Engineer: The target is pyrimidine (deoxy)nucleoside triphosphate pyrophosphohydrolase from Halolamina: MSRQFAVTQKAVLFGPERRLLLLENEAGVWELPGGQLHTGEQPVPGLQRAIRETTGLDASVDGPILNSAWEIDEGGAFAAVYRARSPTEQATLAGDHVRAVWLAPDEALERDLNSTQKRAIELAGDS

The starting nanobody, numbered sequentially along its chain: QVQLQESGGGLVQAGGSLRLSCTTSGFTFGDGALSWFRQAPGEEREFVGAIIPKYDITYYADSVKGRFTISRDNAKNTFYLQMNSLKTEDTAVYYCAAGGPRRRRPRRPESYDYWGQGTQVTVSS

Analyst: All structures and outcomes here are model predictions, untested by experiment.

Engineer: Does Pro106→Val, in the binder's CDR3, give better affinity than the starting design has?

Analyst: No, far poorer predicted affinity. Pro106 has no stable target contact, yet with valine the binder cannot be placed reliably. The contacts don't explain this, and the start remains the working design.

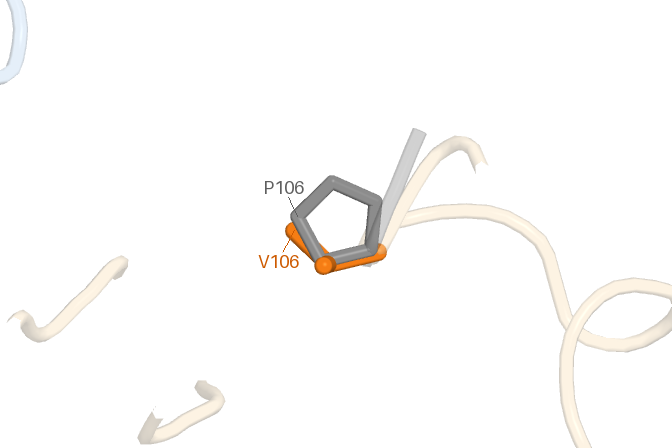
Pro106→Val overlaid on the earlier pose, old side chain gray and new orange, with no target residue (blue in close-ups) near enough to draw. Dashes in these pictures mark polar contacts in a single prediction; the description keeps to bonds found in a majority of the models.

Engineer: Would Asp56→Ile in CDR2 + Arg102→Phe in CDR3 bind weaker or stronger?

Analyst: Much weaker, the model predicts. Asp56 rests against target Trp70, while Arg102 has no regular partner. Making both hydrophobic leaves no dependable binding mode, and either change could be responsible.

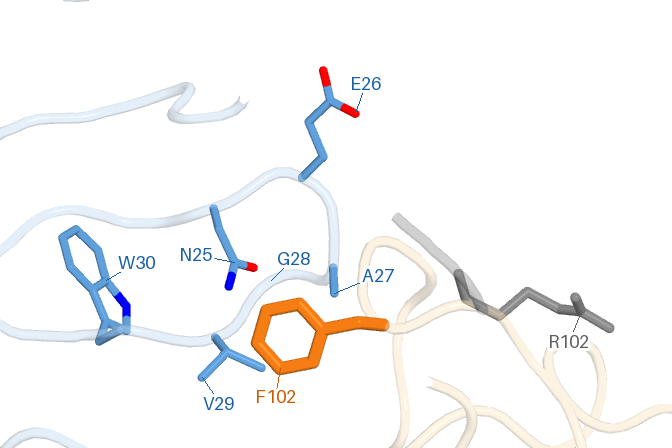
Arg102→Phe overlaid on the earlier pose, beside target Asn25 through Trp30.

Engineer: Does Pro101→Ile + Arg104→Ile, both in CDR3, retain, exceed or fall short of the working design's binding?

Analyst: It is predicted to exceed it. Ile101 grazes target Ala27, where proline made no lasting contact, and Ile104 settles against that alanine, which arginine only brushed. Nonpolar contact with its methyl group may outweigh binder Thr28 leaving target Asp73. Both changes carry forward.

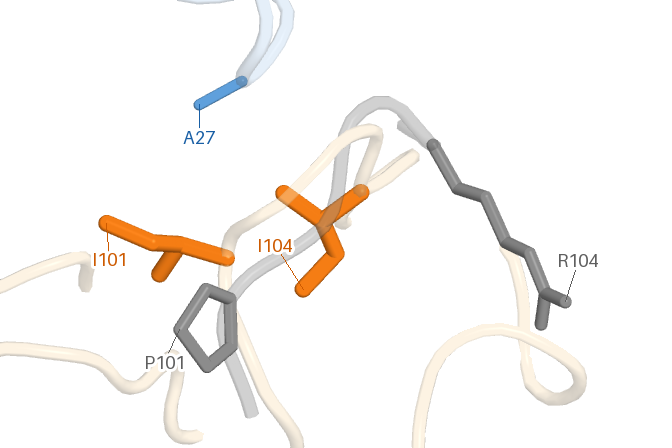
Pro101→Ile + Arg104→Ile, with target Ala27.

Engineer: What does Lys54→Glu in CDR2 do to affinity?

Analyst: It sharply reduces predicted affinity. Lys54 makes a backbone hydrogen bond with target Trp70, whereas the glutamate variant has no convincing placement. Target Glu71 and Asp73 follow close behind Trp70, so charge repulsion is a plausible cause. Lysine stays.

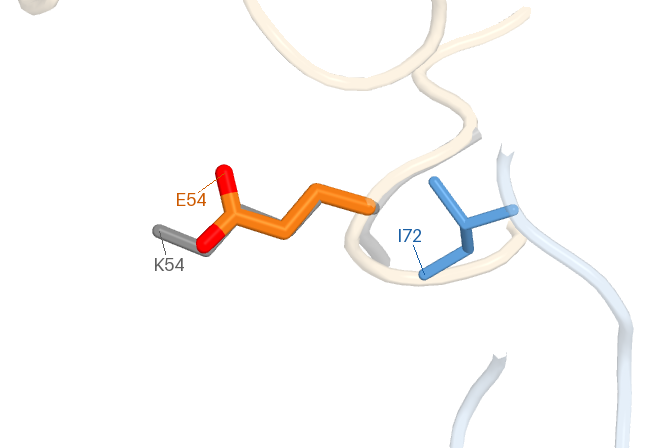
Lys54→Glu overlaid on the earlier pose, with target Ile72.

Engineer: Does Ile57→Gly in CDR2 + Ile104→Arg + Pro106→Val improve on the working design's affinity?

Analyst: Yes, predicted affinity is better, and this becomes the working design. Ile57 lay against target Val29, Asp112, Leu113 and Asn114; glycine merely skims Asn114. The restored Arg104 only brushes target Glu26 and Ala27. But Val106 forms a backbone-to-backbone hydrogen bond with Ala27, perhaps using the amide hydrogen that proline lacks.

Binder Tyr59 also reaches target Val29, while binder Tyr60 and Arg103 gain backbone hydrogen bonds with target Asp112 and Glu26, respectively. Since Pro106→Val alone fares badly in the starting design, its effect seems to depend on the surrounding sequence.

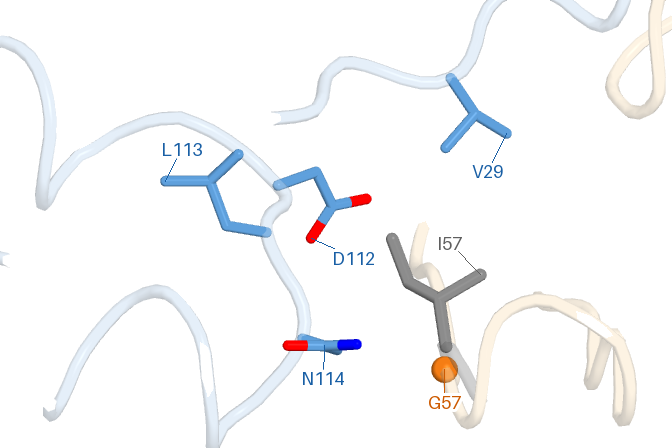
Ile57→Gly, with target Val29, Asp112, Leu113 and Asn114.

Engineer: Would Phe29→Leu in CDR1 bind weaker or stronger?

Analyst: Probably neither; the predictions are roughly equal. Either residue makes the backbone hydrogen bond with target Asp73, which apparently needs no aromatic ring. Binder framework Arg72 trades its hydrogen bond to the backbone of target Glu71 for a salt bridge with Asp73. The working design keeps phenylalanine.

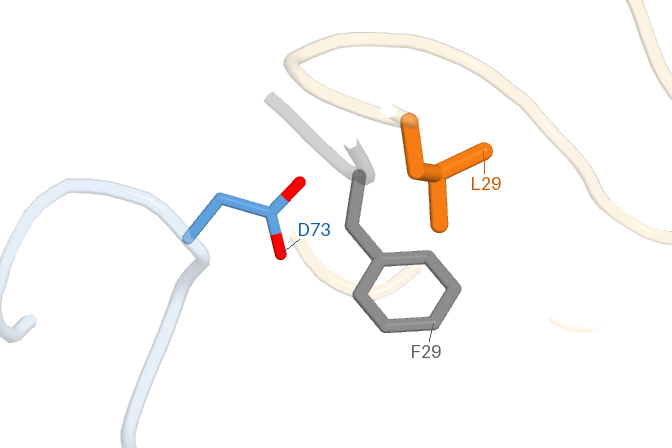
Phe29→Leu, with target Asp73.

Engineer: Does Phe29→Leu + Pro53→Ser + Arg107→Lys, spanning all three CDRs, match, exceed or fall short of the working design?

Analyst: It falls far short in predicted binding, with no trustworthy pose. In the working design, Phe29 and Pro53 make backbone hydrogen bonds with target Asp73 and Trp70, and Arg107 forms a salt bridge with target Asp112. Leu29 alone is tolerated, so suspicion falls on losing proline's rigidity, arginine's broad charged group, or both.

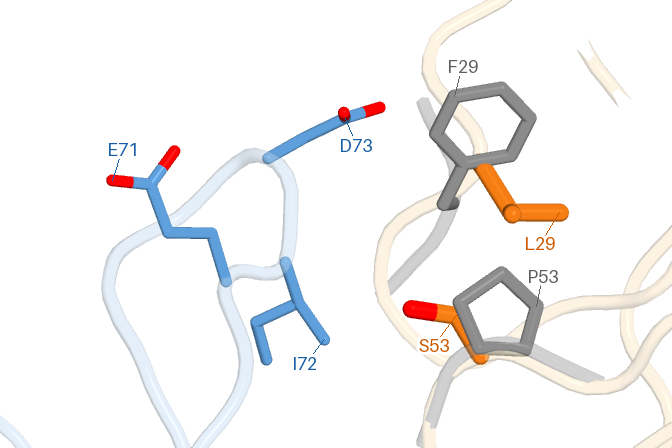
Pro53→Ser + Phe29→Leu, with target Glu71, Ile72 and Asp73.

Engineer: What does Asp56→Val do to affinity?

Analyst: It greatly reduces computed affinity. Aspartate sits against target Trp70, but the valine variant finds no clear position. This single change suggests that a branched, nonpolar side chain suits the spot poorly, even beside an aromatic ring.

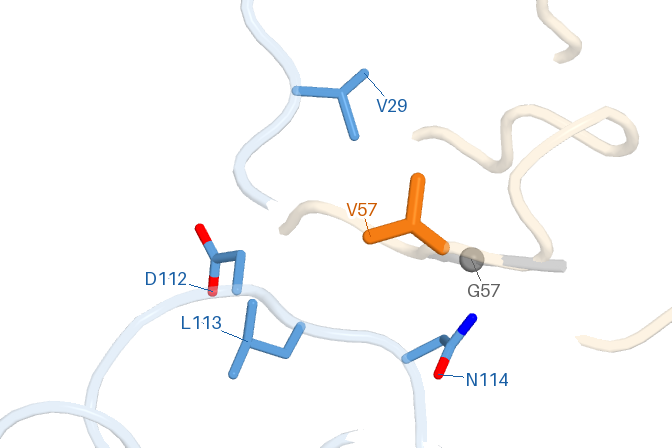
Asp56→Val overlaid on the earlier pose, with target Trp70, Asn114 and Thr116.

Engineer: Does Gly57→Val + Val106→Ile give better affinity than the working design has?

Analyst: No, poorer predicted affinity. Val57 reaches target Val29 and Leu113, where glycine only skimmed Asn114, but Ile106 loses the backbone bond with target Ala27. The contacts gained earlier by binder Tyr59, Tyr60 and Arg103 also vanish. New ones, from binder Lys54, Asn74 and Ile101 to target Trp70, Glu71 and Ala27 respectively, apparently don't compensate. The added bulk may shift how the loops sit.

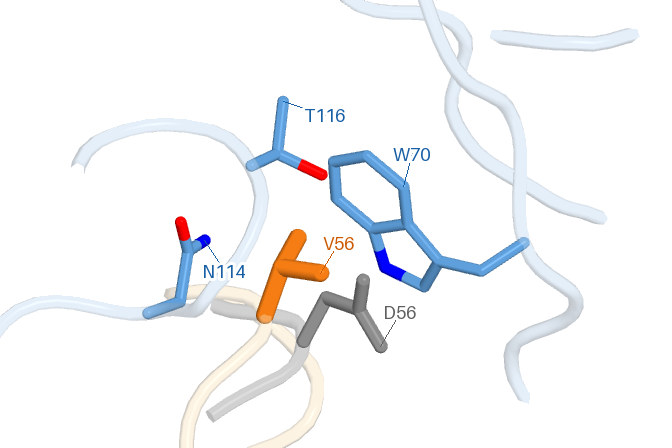
Gly57→Val, with target Val29, Asp112, Leu113 and Asn114.

Engineer: Would Pro53→Phe + Tyr55→Ile, both in CDR2, bind weaker or stronger?

Analyst: Much weaker in the model, with no reliable arrangement. Pro53 makes a backbone bond with target Trp70. Tyr55 hydrogen-bonds to target Asn25, leans on Asn25 and Val29, and makes a backbone bond with Asn114. Isoleucine lacks tyrosine's ring and hydroxyl, while phenylalanine is much bulkier than proline; either could upset the loop.

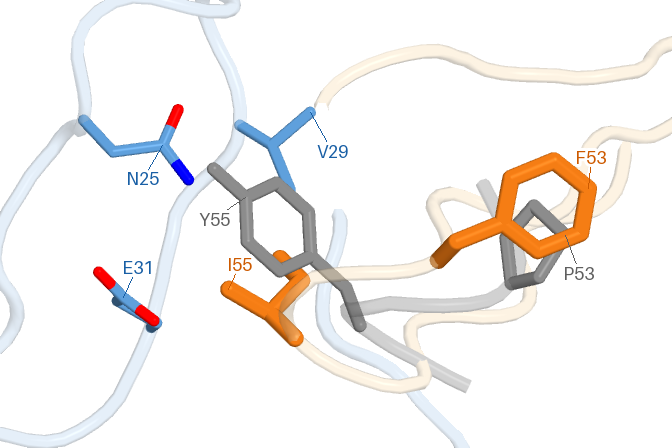
Tyr55→Ile + Pro53→Phe, with target Asn25, Val29 and Glu31.

Engineer: Does Asp56→Asn + Arg103→Val retain, exceed or fall short of the working design's binding?

Analyst: It is predicted to fall short. Asn56, similar in shape to aspartate, stays against target Trp70. In CDR3, Val103 meets target Ala27 in place of arginine's backbone bond with Glu26, and binder Arg105 now pairs backbones with Glu26. However, binder Phe29 and Arg72 lose their hydrogen bonds to target Asp73 and Glu71, which may account for the decline.

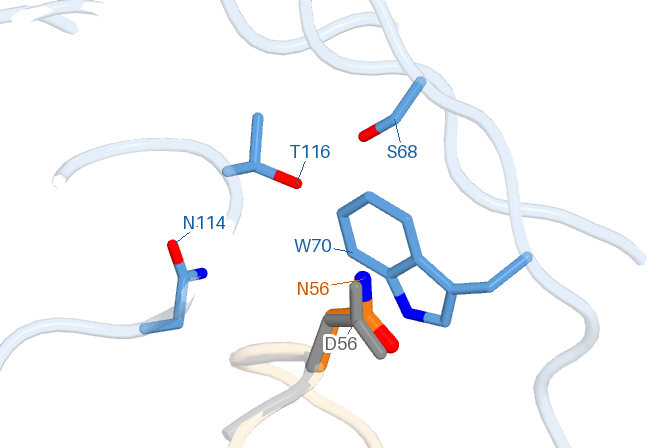
Asp56→Asn, with target Ser68, Trp70, Asn114 and Thr116.

Engineer: How does Gly57→Val + Arg104→Leu affect affinity?

Analyst: It lowers expected affinity steeply, leaving the binder's placement uncertain. Gly57 only grazes target Asn114, as Arg104 does target Glu26 and Ala27, so those contacts explain little. Both variants with Val57 do worse, though neither isolates it.

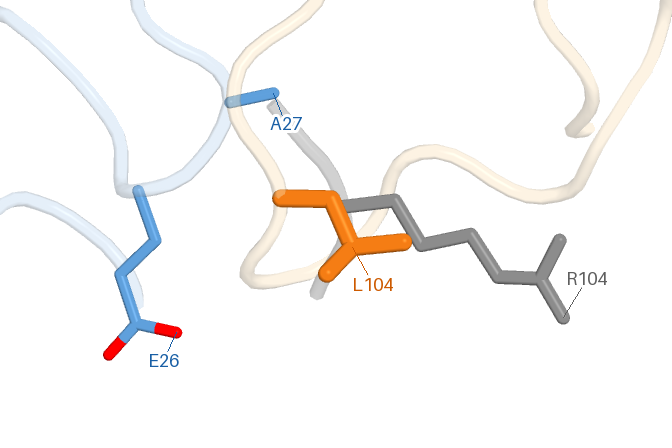
Arg104→Leu, with target Glu26 and Ala27.

Engineer: Does Phe29→Arg + Asp56→Ser give better affinity?

Analyst: No, far poorer predicted affinity. Where Phe29 bonded with target Asp73 and Asp56 lay against target Trp70, no credible complex emerges. Every variant replacing Asp56 loses ground, which points toward the serine, but arginine may contribute.

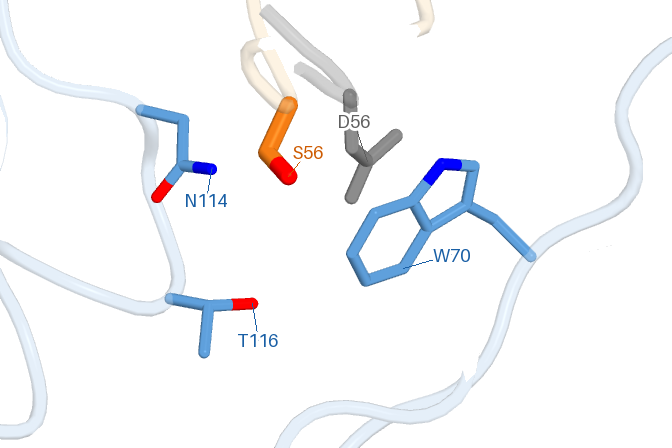
Asp56→Ser overlaid on the earlier pose, with target Trp70, Asn114 and Thr116.

Engineer: Would Phe29→Val + Ile101→Tyr bind weaker or stronger?

Analyst: Weaker, according to the prediction. Val29 keeps the backbone bond with target Asp73, but Tyr101 loses isoleucine's light touch on target Ala27. Binder Arg103 loses its bond with target Glu26, and binder Arg72 switches from target Glu71 to a salt bridge with Asp73. That switch also accompanies the neutral Phe29→Leu, so the CDR3 losses seem the likelier cause.

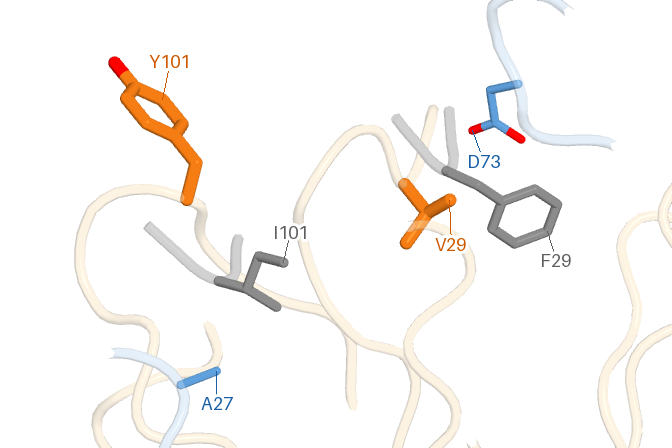
Phe29→Val + Ile101→Tyr, with target Ala27 and Asp73.

Engineer: Does Val106→Tyr retain, exceed or fall short of the working design's binding?

Analyst: It exceeds it in the model, and is kept. Tyr106 preserves the backbone pairing with target Ala27 and also lies against Gly28 and Val29. Glycine has no side chain, plausibly leaving room for a flat ring. Binder Ile101 closes onto Ala27 too, and these gains appear to outweigh the lost backbone bonds from binder Tyr60 and Arg103 to target Asp112 and Glu26.

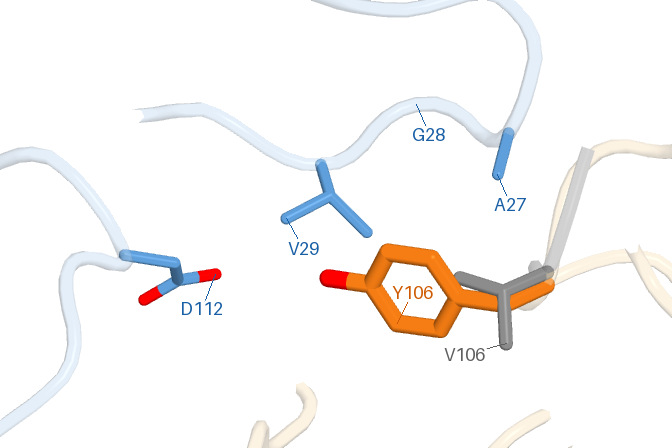
Val106→Tyr, with target Ala27, Gly28, Val29 and Asp112.

Engineer: Which design ranks best overall?

Analyst: The one differing from the start by Ile57→Gly + Pro101→Ile + Pro106→Tyr: QVQLQESGGGLVQAGGSLRLSCTTSGFTFGDGALSWFRQAPGEEREFVGAIIPKYDGTYYADSVKGRFTISRDNAKNTFYLQMNSLKTEDTAVYYCAAGGIRRRRYRRPESYDYWGQGTQVTVSS

Its predicted binding is far better than the start's, with moderate confidence in the interface.

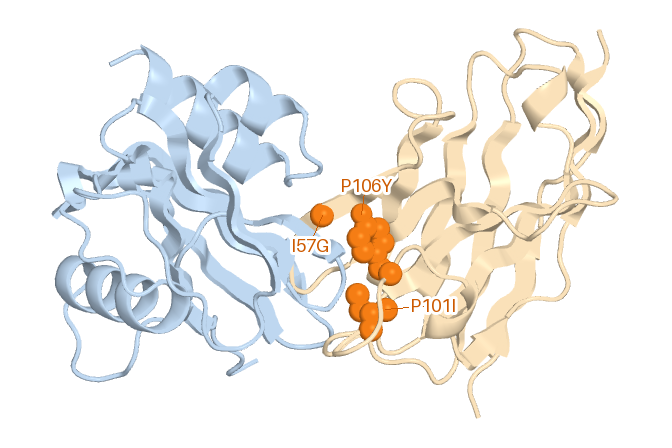
The final complex, target pale blue and binder pale orange, with side chains that differ from the start as orange spheres.

Engineer: What does this target want from a binder?

Analyst: The predictions favor a CDR3 that covers target Ala27 through Val29, with tyrosine at 106 and, less certainly, isoleucine at 101. In CDR2 they favor Lys54, and Asp56 against target Trp70. Pro53, Tyr55 against target Asn25 and Val29, and a minimal Gly57 are supported only by combined changes.

Basic side chains meet the target's acids in the best model: binder Lys65 and Arg107 pair with Asp112, and Arg105 with Glu24. Binder Tyr59 covers target Val29 and Asp112, and framework Arg72 and Asn74 hold target Glu71. Binder positions 29 and 30 make backbone bonds with target Asp73, with phenylalanine or leucine serving at 29.

The predictions argue against reversing the charge at 54 or replacing Asp56 and, more tentatively, against replacing Pro53 or putting valine at 57.